Q: The target is a Nostocaceae transcriptional regulator with an XRE-family helix-turn-helix domain: MSSCLMKVEKRIQKEVPGLGEKIRRARKIDKRPLIELAALAGMSTPNWYAIENEEMKTLPLATLRKVEAVLGVTFGVEFDEDEDEEEQE

The starting antibody Fv, numbered sequentially along each chain, is: VH: QVQLVESGGGLVKPGGSLRLSCAASGFTFSIAFMSWVRQAPGKGLEWVGRIMNLGNGDTTDYAAPVKGRFTFSRDDSKNTLYLQMSSLKTEDTALYYCTTSPGTYSGSPSGTDYWGQGTLVTVSS VL: DIQMTQSPSSLSASVGDRVTITCRASQSVYDNLNWYQQKPGKAPKFLIYAADSLAGGVPSRFRGSGSGTDFTLTISSLQPEDFATYYCQQTQELPMTFGQGTKVEIK

A: All structures and outcomes here come from comparing computed models, not from measurements.

Q: Heavy-chain Gly103 grazes target Asp30, Lys31 and Arg32, and light-chain Tyr30 rests on target Tyr49. After heavy-chain G103S with light-chain Y30V, is binding more or less avid?

A: Less avid, the prediction suggests, so the starting design stays. No reliable pose emerges; losing glycine's flexibility or the aromatic contact could be responsible.

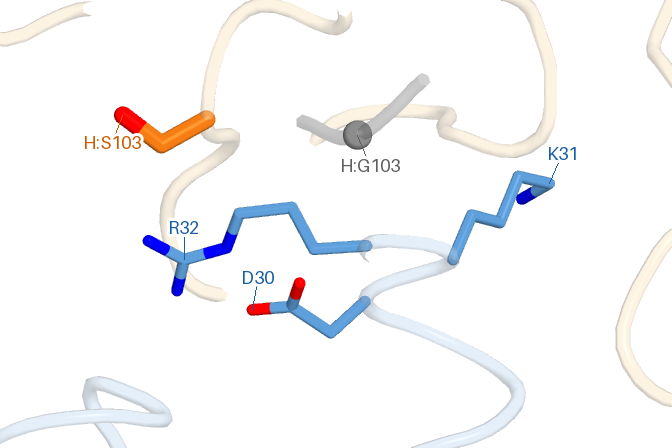
Heavy-chain G103S overlaid on the earlier pose near target Asp30, Lys31 and Arg32, with the old side chain gray, the new orange and the target's residues blue. The close-ups each come from a single predicted structure, whose polar contacts are dashed; a bond that most other predictions lack is treated as absent in the text.

Q: Heavy-chain Phe33 lies against target Glu36 and Leu40, while heavy-chain Ser110 brushes target Lys31. Does F33W/S110L outperform the starting design?

A: It is predicted to underperform. Its placement is uncertain, so crowding by the larger side chains is only a guess.

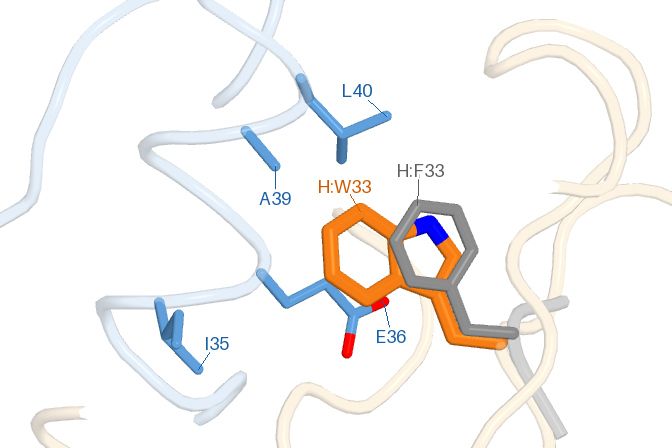
Heavy-chain F33W overlaid on the earlier pose near target Glu36, Ala39 and Leu40.

Q: In CDR-H3, Ser101 hydrogen-bonds to target Glu36 and Pro102 meets target Pro33. Does the antibody bind better with heavy-chain S101K/P102W?

A: No, predicted binding is worse, with no dependable pose. Adding bulk while removing a rigid proline may disturb the loop.

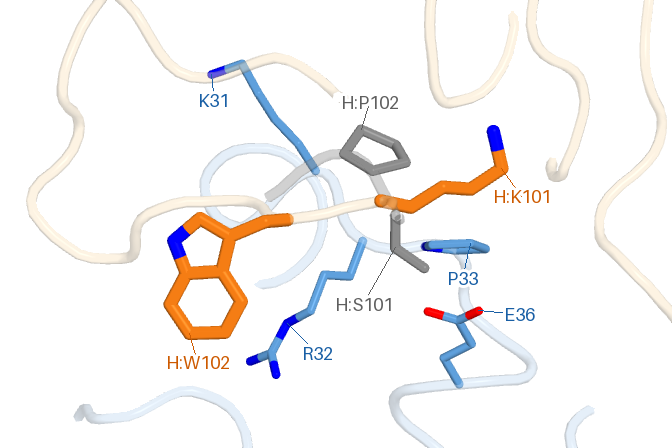
Heavy-chain S101K/P102W with target Pro33 and Glu36.

Q: Heavy-chain Asp113 has no stable target contact, and light-chain Thr91 touches target Pro33. Does heavy-chain D113R with light-chain T91E make a stronger or weaker binder?

A: A stronger one in the model, and it becomes the best design so far. Both new residues contact target Pro33, and heavy-chain Arg113 hydrogen-bonds to the target's Lys31 backbone. Nearby contacts shift, with heavy-chain Ser101 losing its bond to target Glu36. Arginine's reach plausibly helps, but neither mutation is isolated here.

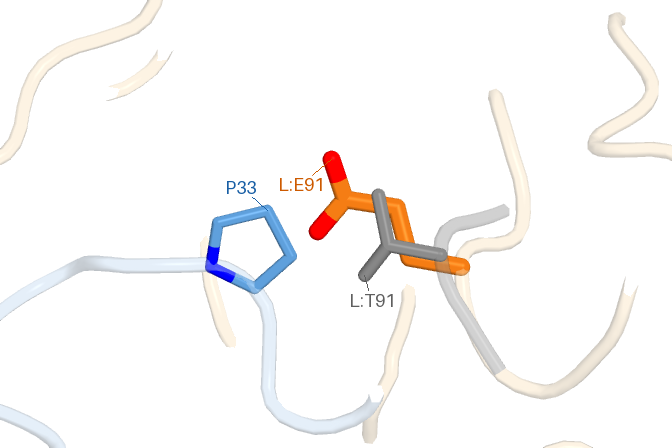
Light-chain T91E with target Pro33.

Q: Heavy-chain Tyr105 now sits against target Ala69 and Val70, and light-chain Tyr30 against target Tyr49. Would heavy-chain Y105W with light-chain Y30H bind less well?

A: No, it is expected to bind about as well, and is not kept. The tryptophan contacts target Arg32 and the histidine retains target Tyr49, suggesting that other rings can serve here.

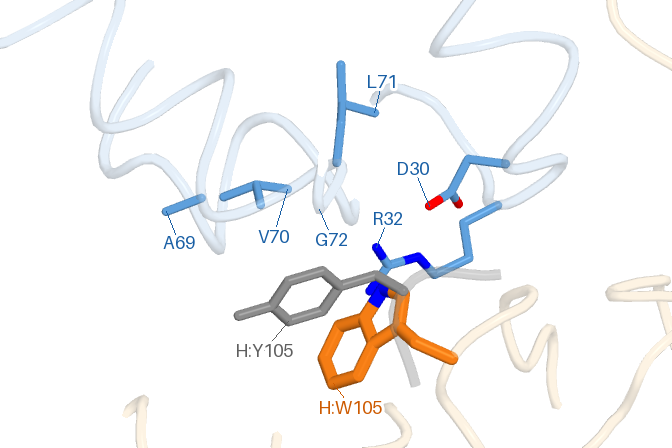
Heavy-chain Y105W with target Arg32, Ala69 and Val70.

Q: Heavy-chain Thr104 only skims target Ile29 and Asp30. After T104K, is binding more or less avid?

A: More avid by prediction, so the mutation is kept. The lysine forms a salt bridge and a backbone-to-backbone hydrogen bond with target Asp30, and also bonds to the target's Leu71 backbone. Its long, positive side chain probably reaches partners that threonine cannot.

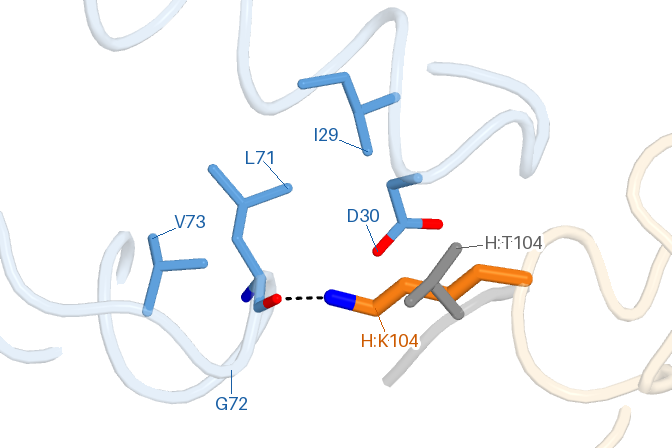
Heavy-chain T104K with target Ile29, Asp30 and Leu71.

Q: Heavy-chain Pro102 now grazes target Arg32, and heavy-chain Tyr105 leans on it. Does P102W/Y105D outperform the best design so far?

A: No, it underperforms in the model. The tryptophan contacts target Arg32 and Leu40 and hydrogen-bonds to target Glu36, while the aspartate finds no steady partner. The added contacts may not repay the loss of proline's rigidity or tyrosine's packing.

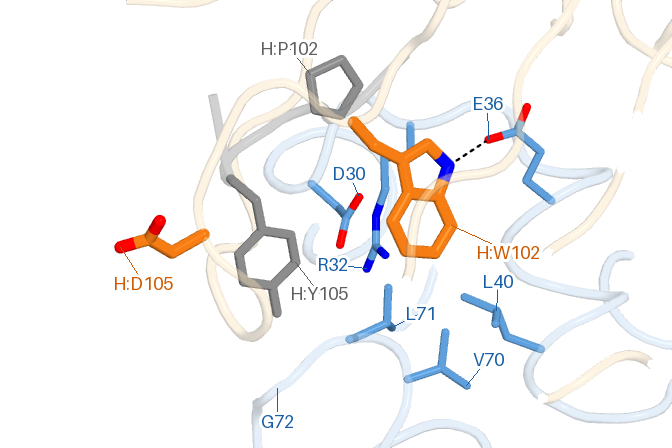
Heavy-chain P102W/Y105D with target Arg32, Glu36 and Leu40.

Q: Heavy-chain Phe33 contacts target Glu36 and Leu40, and heavy-chain Thr112 contacts target Lys31. Is binding better with F33Y/T112A?

A: No, it is predicted to be far worse. There is no trustworthy pose, and this pair alone cannot show which mutation matters.

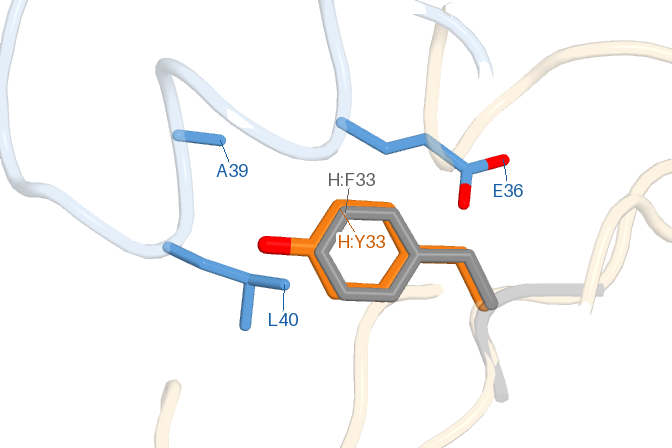
Heavy-chain F33Y overlaid on the earlier pose near target Glu36, Ala39 and Leu40.

Q: Heavy-chain Tyr105 rests on target Arg32, while light-chain Gln92 brushes target Ile35, Thr45, Pro46 and Tyr49. Is heavy-chain Y105D with light-chain Q92Y stronger or weaker?

A: Neither; computed binding is equivalent, and the pair is set aside. The new tyrosine lies against target Thr45 and Tyr49, but the aspartate makes no lasting contact, and light-chain Asp31 stops packing against target Tyr49. Gains and losses may cancel.

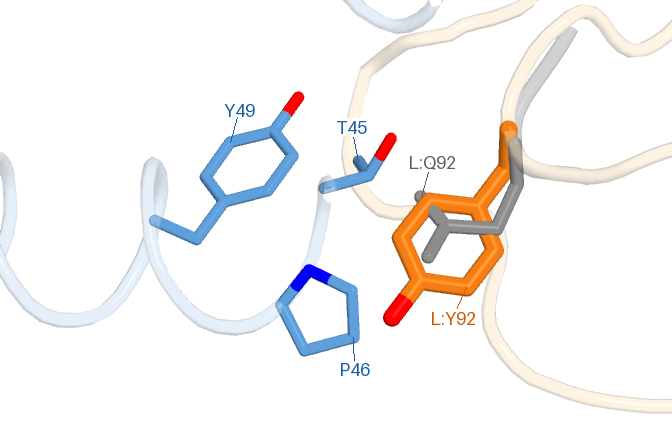
Light-chain Q92Y with target Thr45, Pro46 and Tyr49.

Q: Would heavy-chain F33Y alone, changing the ring against target Glu36 and Leu40, bind less well?

A: Yes, far less well by prediction, so an added hydroxyl is enough for a large loss. No pose is reliable, but since the tryptophan-containing variant also fares worse, this site may be too snug for anything beyond phenylalanine.

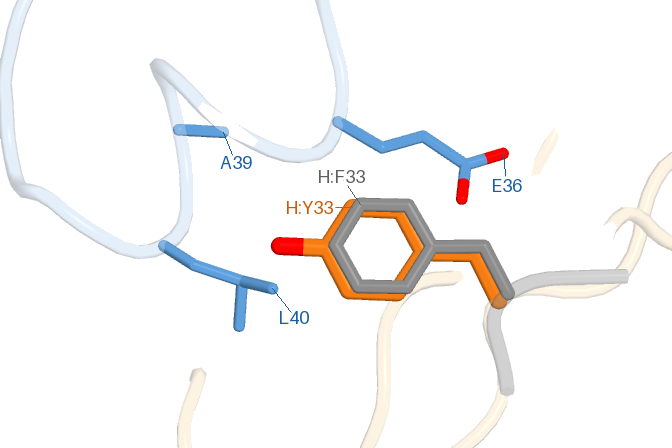
Heavy-chain F33Y with target Glu36, Ala39 and Leu40.

Q: Heavy-chain Arg113 bonds to the target's Lys31 backbone and touches its Pro33. After R113I, is binding more or less avid?

A: Much less avid in the model, which finds no convincing pose. Isoleucine's short, branched side chain cannot donate a hydrogen bond, which may explain the loss.

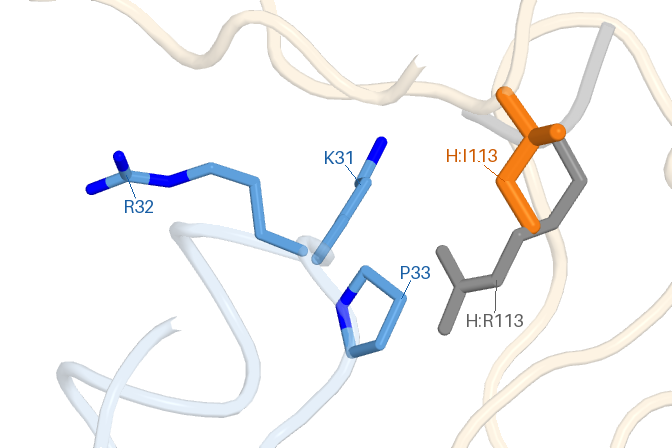
Heavy-chain R113I with target Lys31, Arg32 and Pro33.

Q: Take that same arginine, plus light-chain Glu93, which skims target Ile35. Does heavy-chain R113Y with light-chain E93R outperform the best design so far?

A: No, it is predicted to underperform. The tyrosine keeps the contact with target Pro33 but loses the backbone bond, and light-chain Arg93 still only skims target Ile35. That again suggests the bond matters, though the charge reversal could contribute.

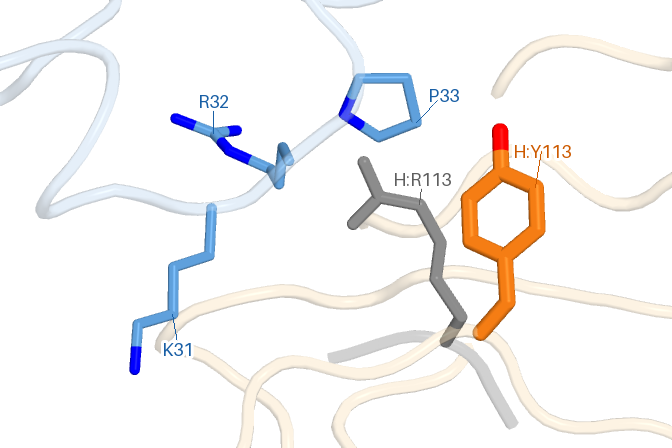
Heavy-chain R113Y with target Lys31, Arg32 and Pro33.

Q: Heavy-chain Asn56, in CDR-H2, scarcely reaches target Ala39 and Leu40. Does the antibody bind better with N56L?

A: Yes, predicted binding improves, and the mutation is carried forward. Leucine settles against both residues, probably because a nonpolar side chain suits this hydrophobic helix surface better than an amide does.

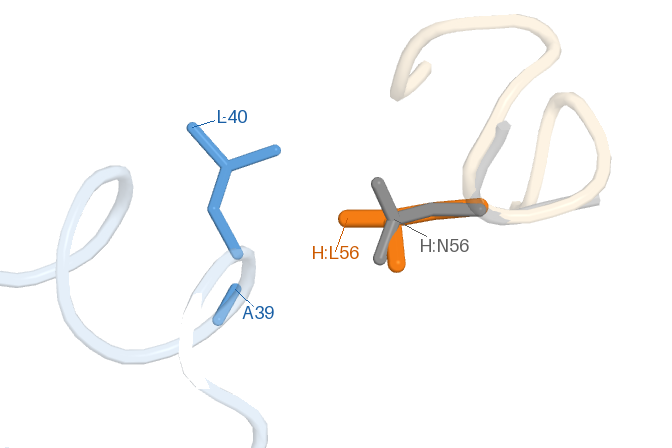
Heavy-chain N56L with target Ala39 and Leu40.

Q: Light-chain Asp31 forms salt bridges with target Arg27 and Lys28, and both it and light-chain Asn32 hydrogen-bond to target Tyr49. Is D31M/N32L a stronger or weaker binder?

A: A far weaker one, as modelled, without a credible pose. These nonpolar side chains presumably forfeit the charge pairing and hydrogen bonds.

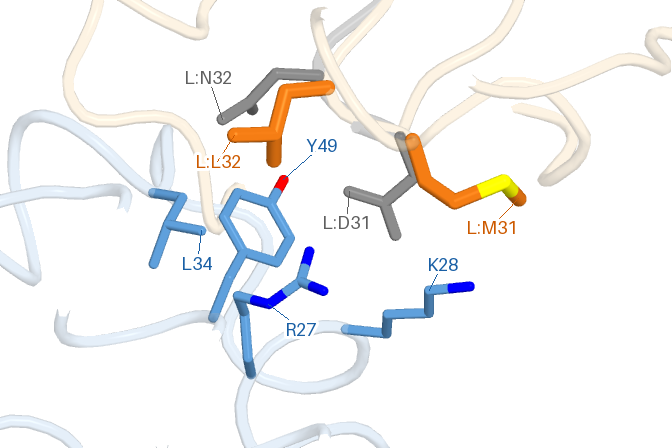
Light-chain D31M/N32L overlaid on the earlier pose near target Arg27, Lys28 and Tyr49.

Q: Heavy-chain Asn53 lightly touches target Leu40. Would N53I bind less well?

A: No, it is expected to bind about as well, and the asparagine stays. Isoleucine makes fuller contact with target Leu40, but heavy-chain Phe33 and Leu56 may already cover that patch adequately.

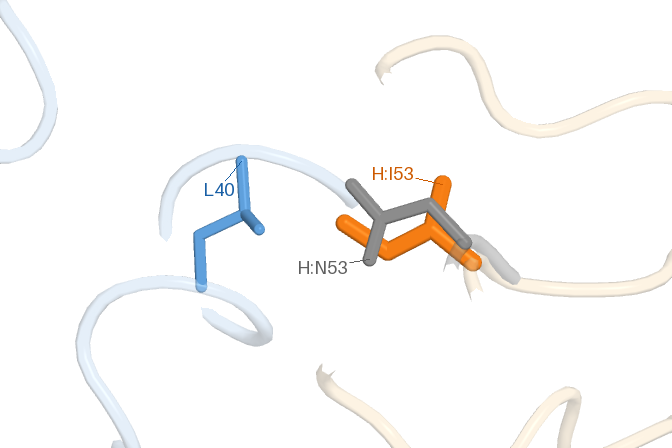
Heavy-chain N53I with target Leu40.

Q: Light-chain Tyr30 rests on target Tyr49, and light-chain Asp31 engages target Arg27, Lys28 and Tyr49. After Y30I/D31Q, is binding more or less avid?

A: Far less avid by prediction, and the pose is unresolved. Both variants that remove this negative charge fare badly, suggesting that it matters, although each carries another mutation.

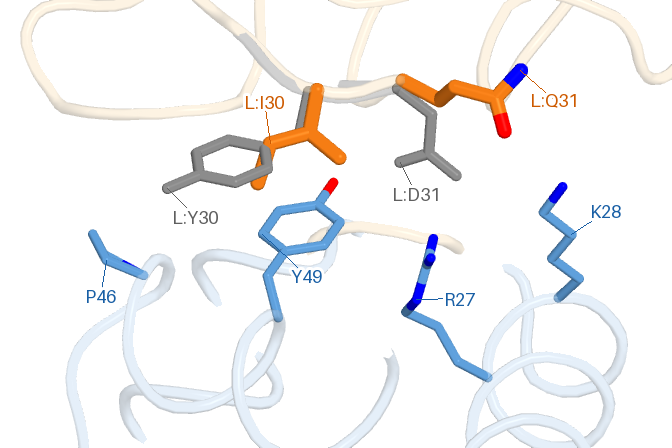
Light-chain Y30I/D31Q overlaid on the earlier pose near target Arg27, Lys28 and Tyr49.

Q: Light-chain Asn32 hydrogen-bonds to target Tyr49, and light-chain Gln92 now bonds to target Thr45. Does N32S/Q92Y outperform the best design so far?

A: It does in the prediction, and both mutations are kept. The serine bonds to target Tyr49 through backbone and side chain, while the tyrosine trades glutamine's bonds for packing against target Thr45, Pro46 and Tyr49. Q92Y brings no net gain alongside heavy-chain Y105D, so the benefit could come from the serine, the tyrosine or their combination.

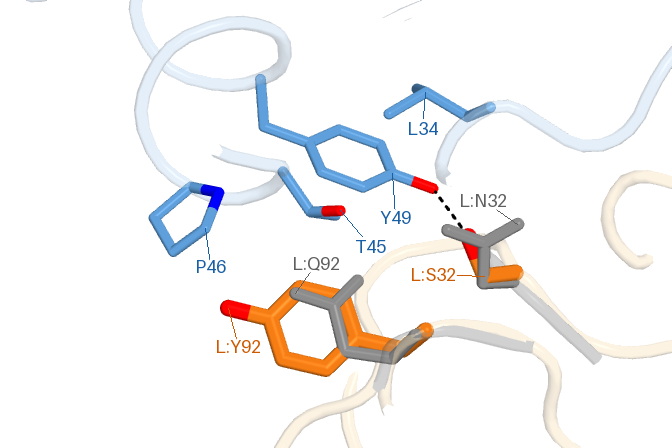
Light-chain N32S/Q92Y with target Thr45, Pro46 and Tyr49.

Q: Which design is best overall?

A: The one carrying heavy-chain N56L/T104K/D113R and light-chain N32S/T91E/Q92Y. It is predicted to bind far better than the start, with a confidently modelled interface.

Its sequence is: VH: QVQLVESGGGLVKPGGSLRLSCAASGFTFSIAFMSWVRQAPGKGLEWVGRIMNLGLGDTTDYAAPVKGRFTFSRDDSKNTLYLQMSSLKTEDTALYYCTTSPGKYSGSPSGTRYWGQGTLVTVSS VL: DIQMTQSPSSLSASVGDRVTITCRASQSVYDSLNWYQQKPGKAPKFLIYAADSLAGGVPSRFRGSGSGTDFTLTISSLQPEDFATYYCQQEYELPMTFGQGTKVEIK

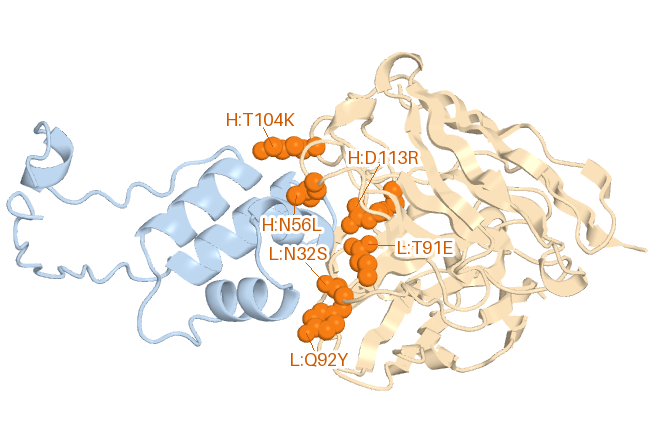
The whole final complex, with the target pale blue, the binder pale orange and side chains that differ from the start as orange spheres.

Q: What does this target want from a binder?

A: Along the target's Asp30 to Pro33 stretch, the predictions favor long, positive hydrogen-bond donors: heavy-chain Lys104 and Arg113. At target Ala39 and Leu40, they favor nonpolar heavy-chain Phe33 and Leu56. Target Arg27 and Lys28 pair with acidic light-chain Asp31, while the surface around target Tyr49 takes light-chain rings at positions 30 and 92 and a small polar residue at 32.

The predictions argue against enlarging heavy-chain Phe33 or replacing heavy-chain Arg113. Less directly, paired mutations warn against tryptophan at heavy-chain 102, aliphatic residues at light-chain 30 and loss of the charge at light-chain 31. Extra contact alone does not ensure better predicted binding.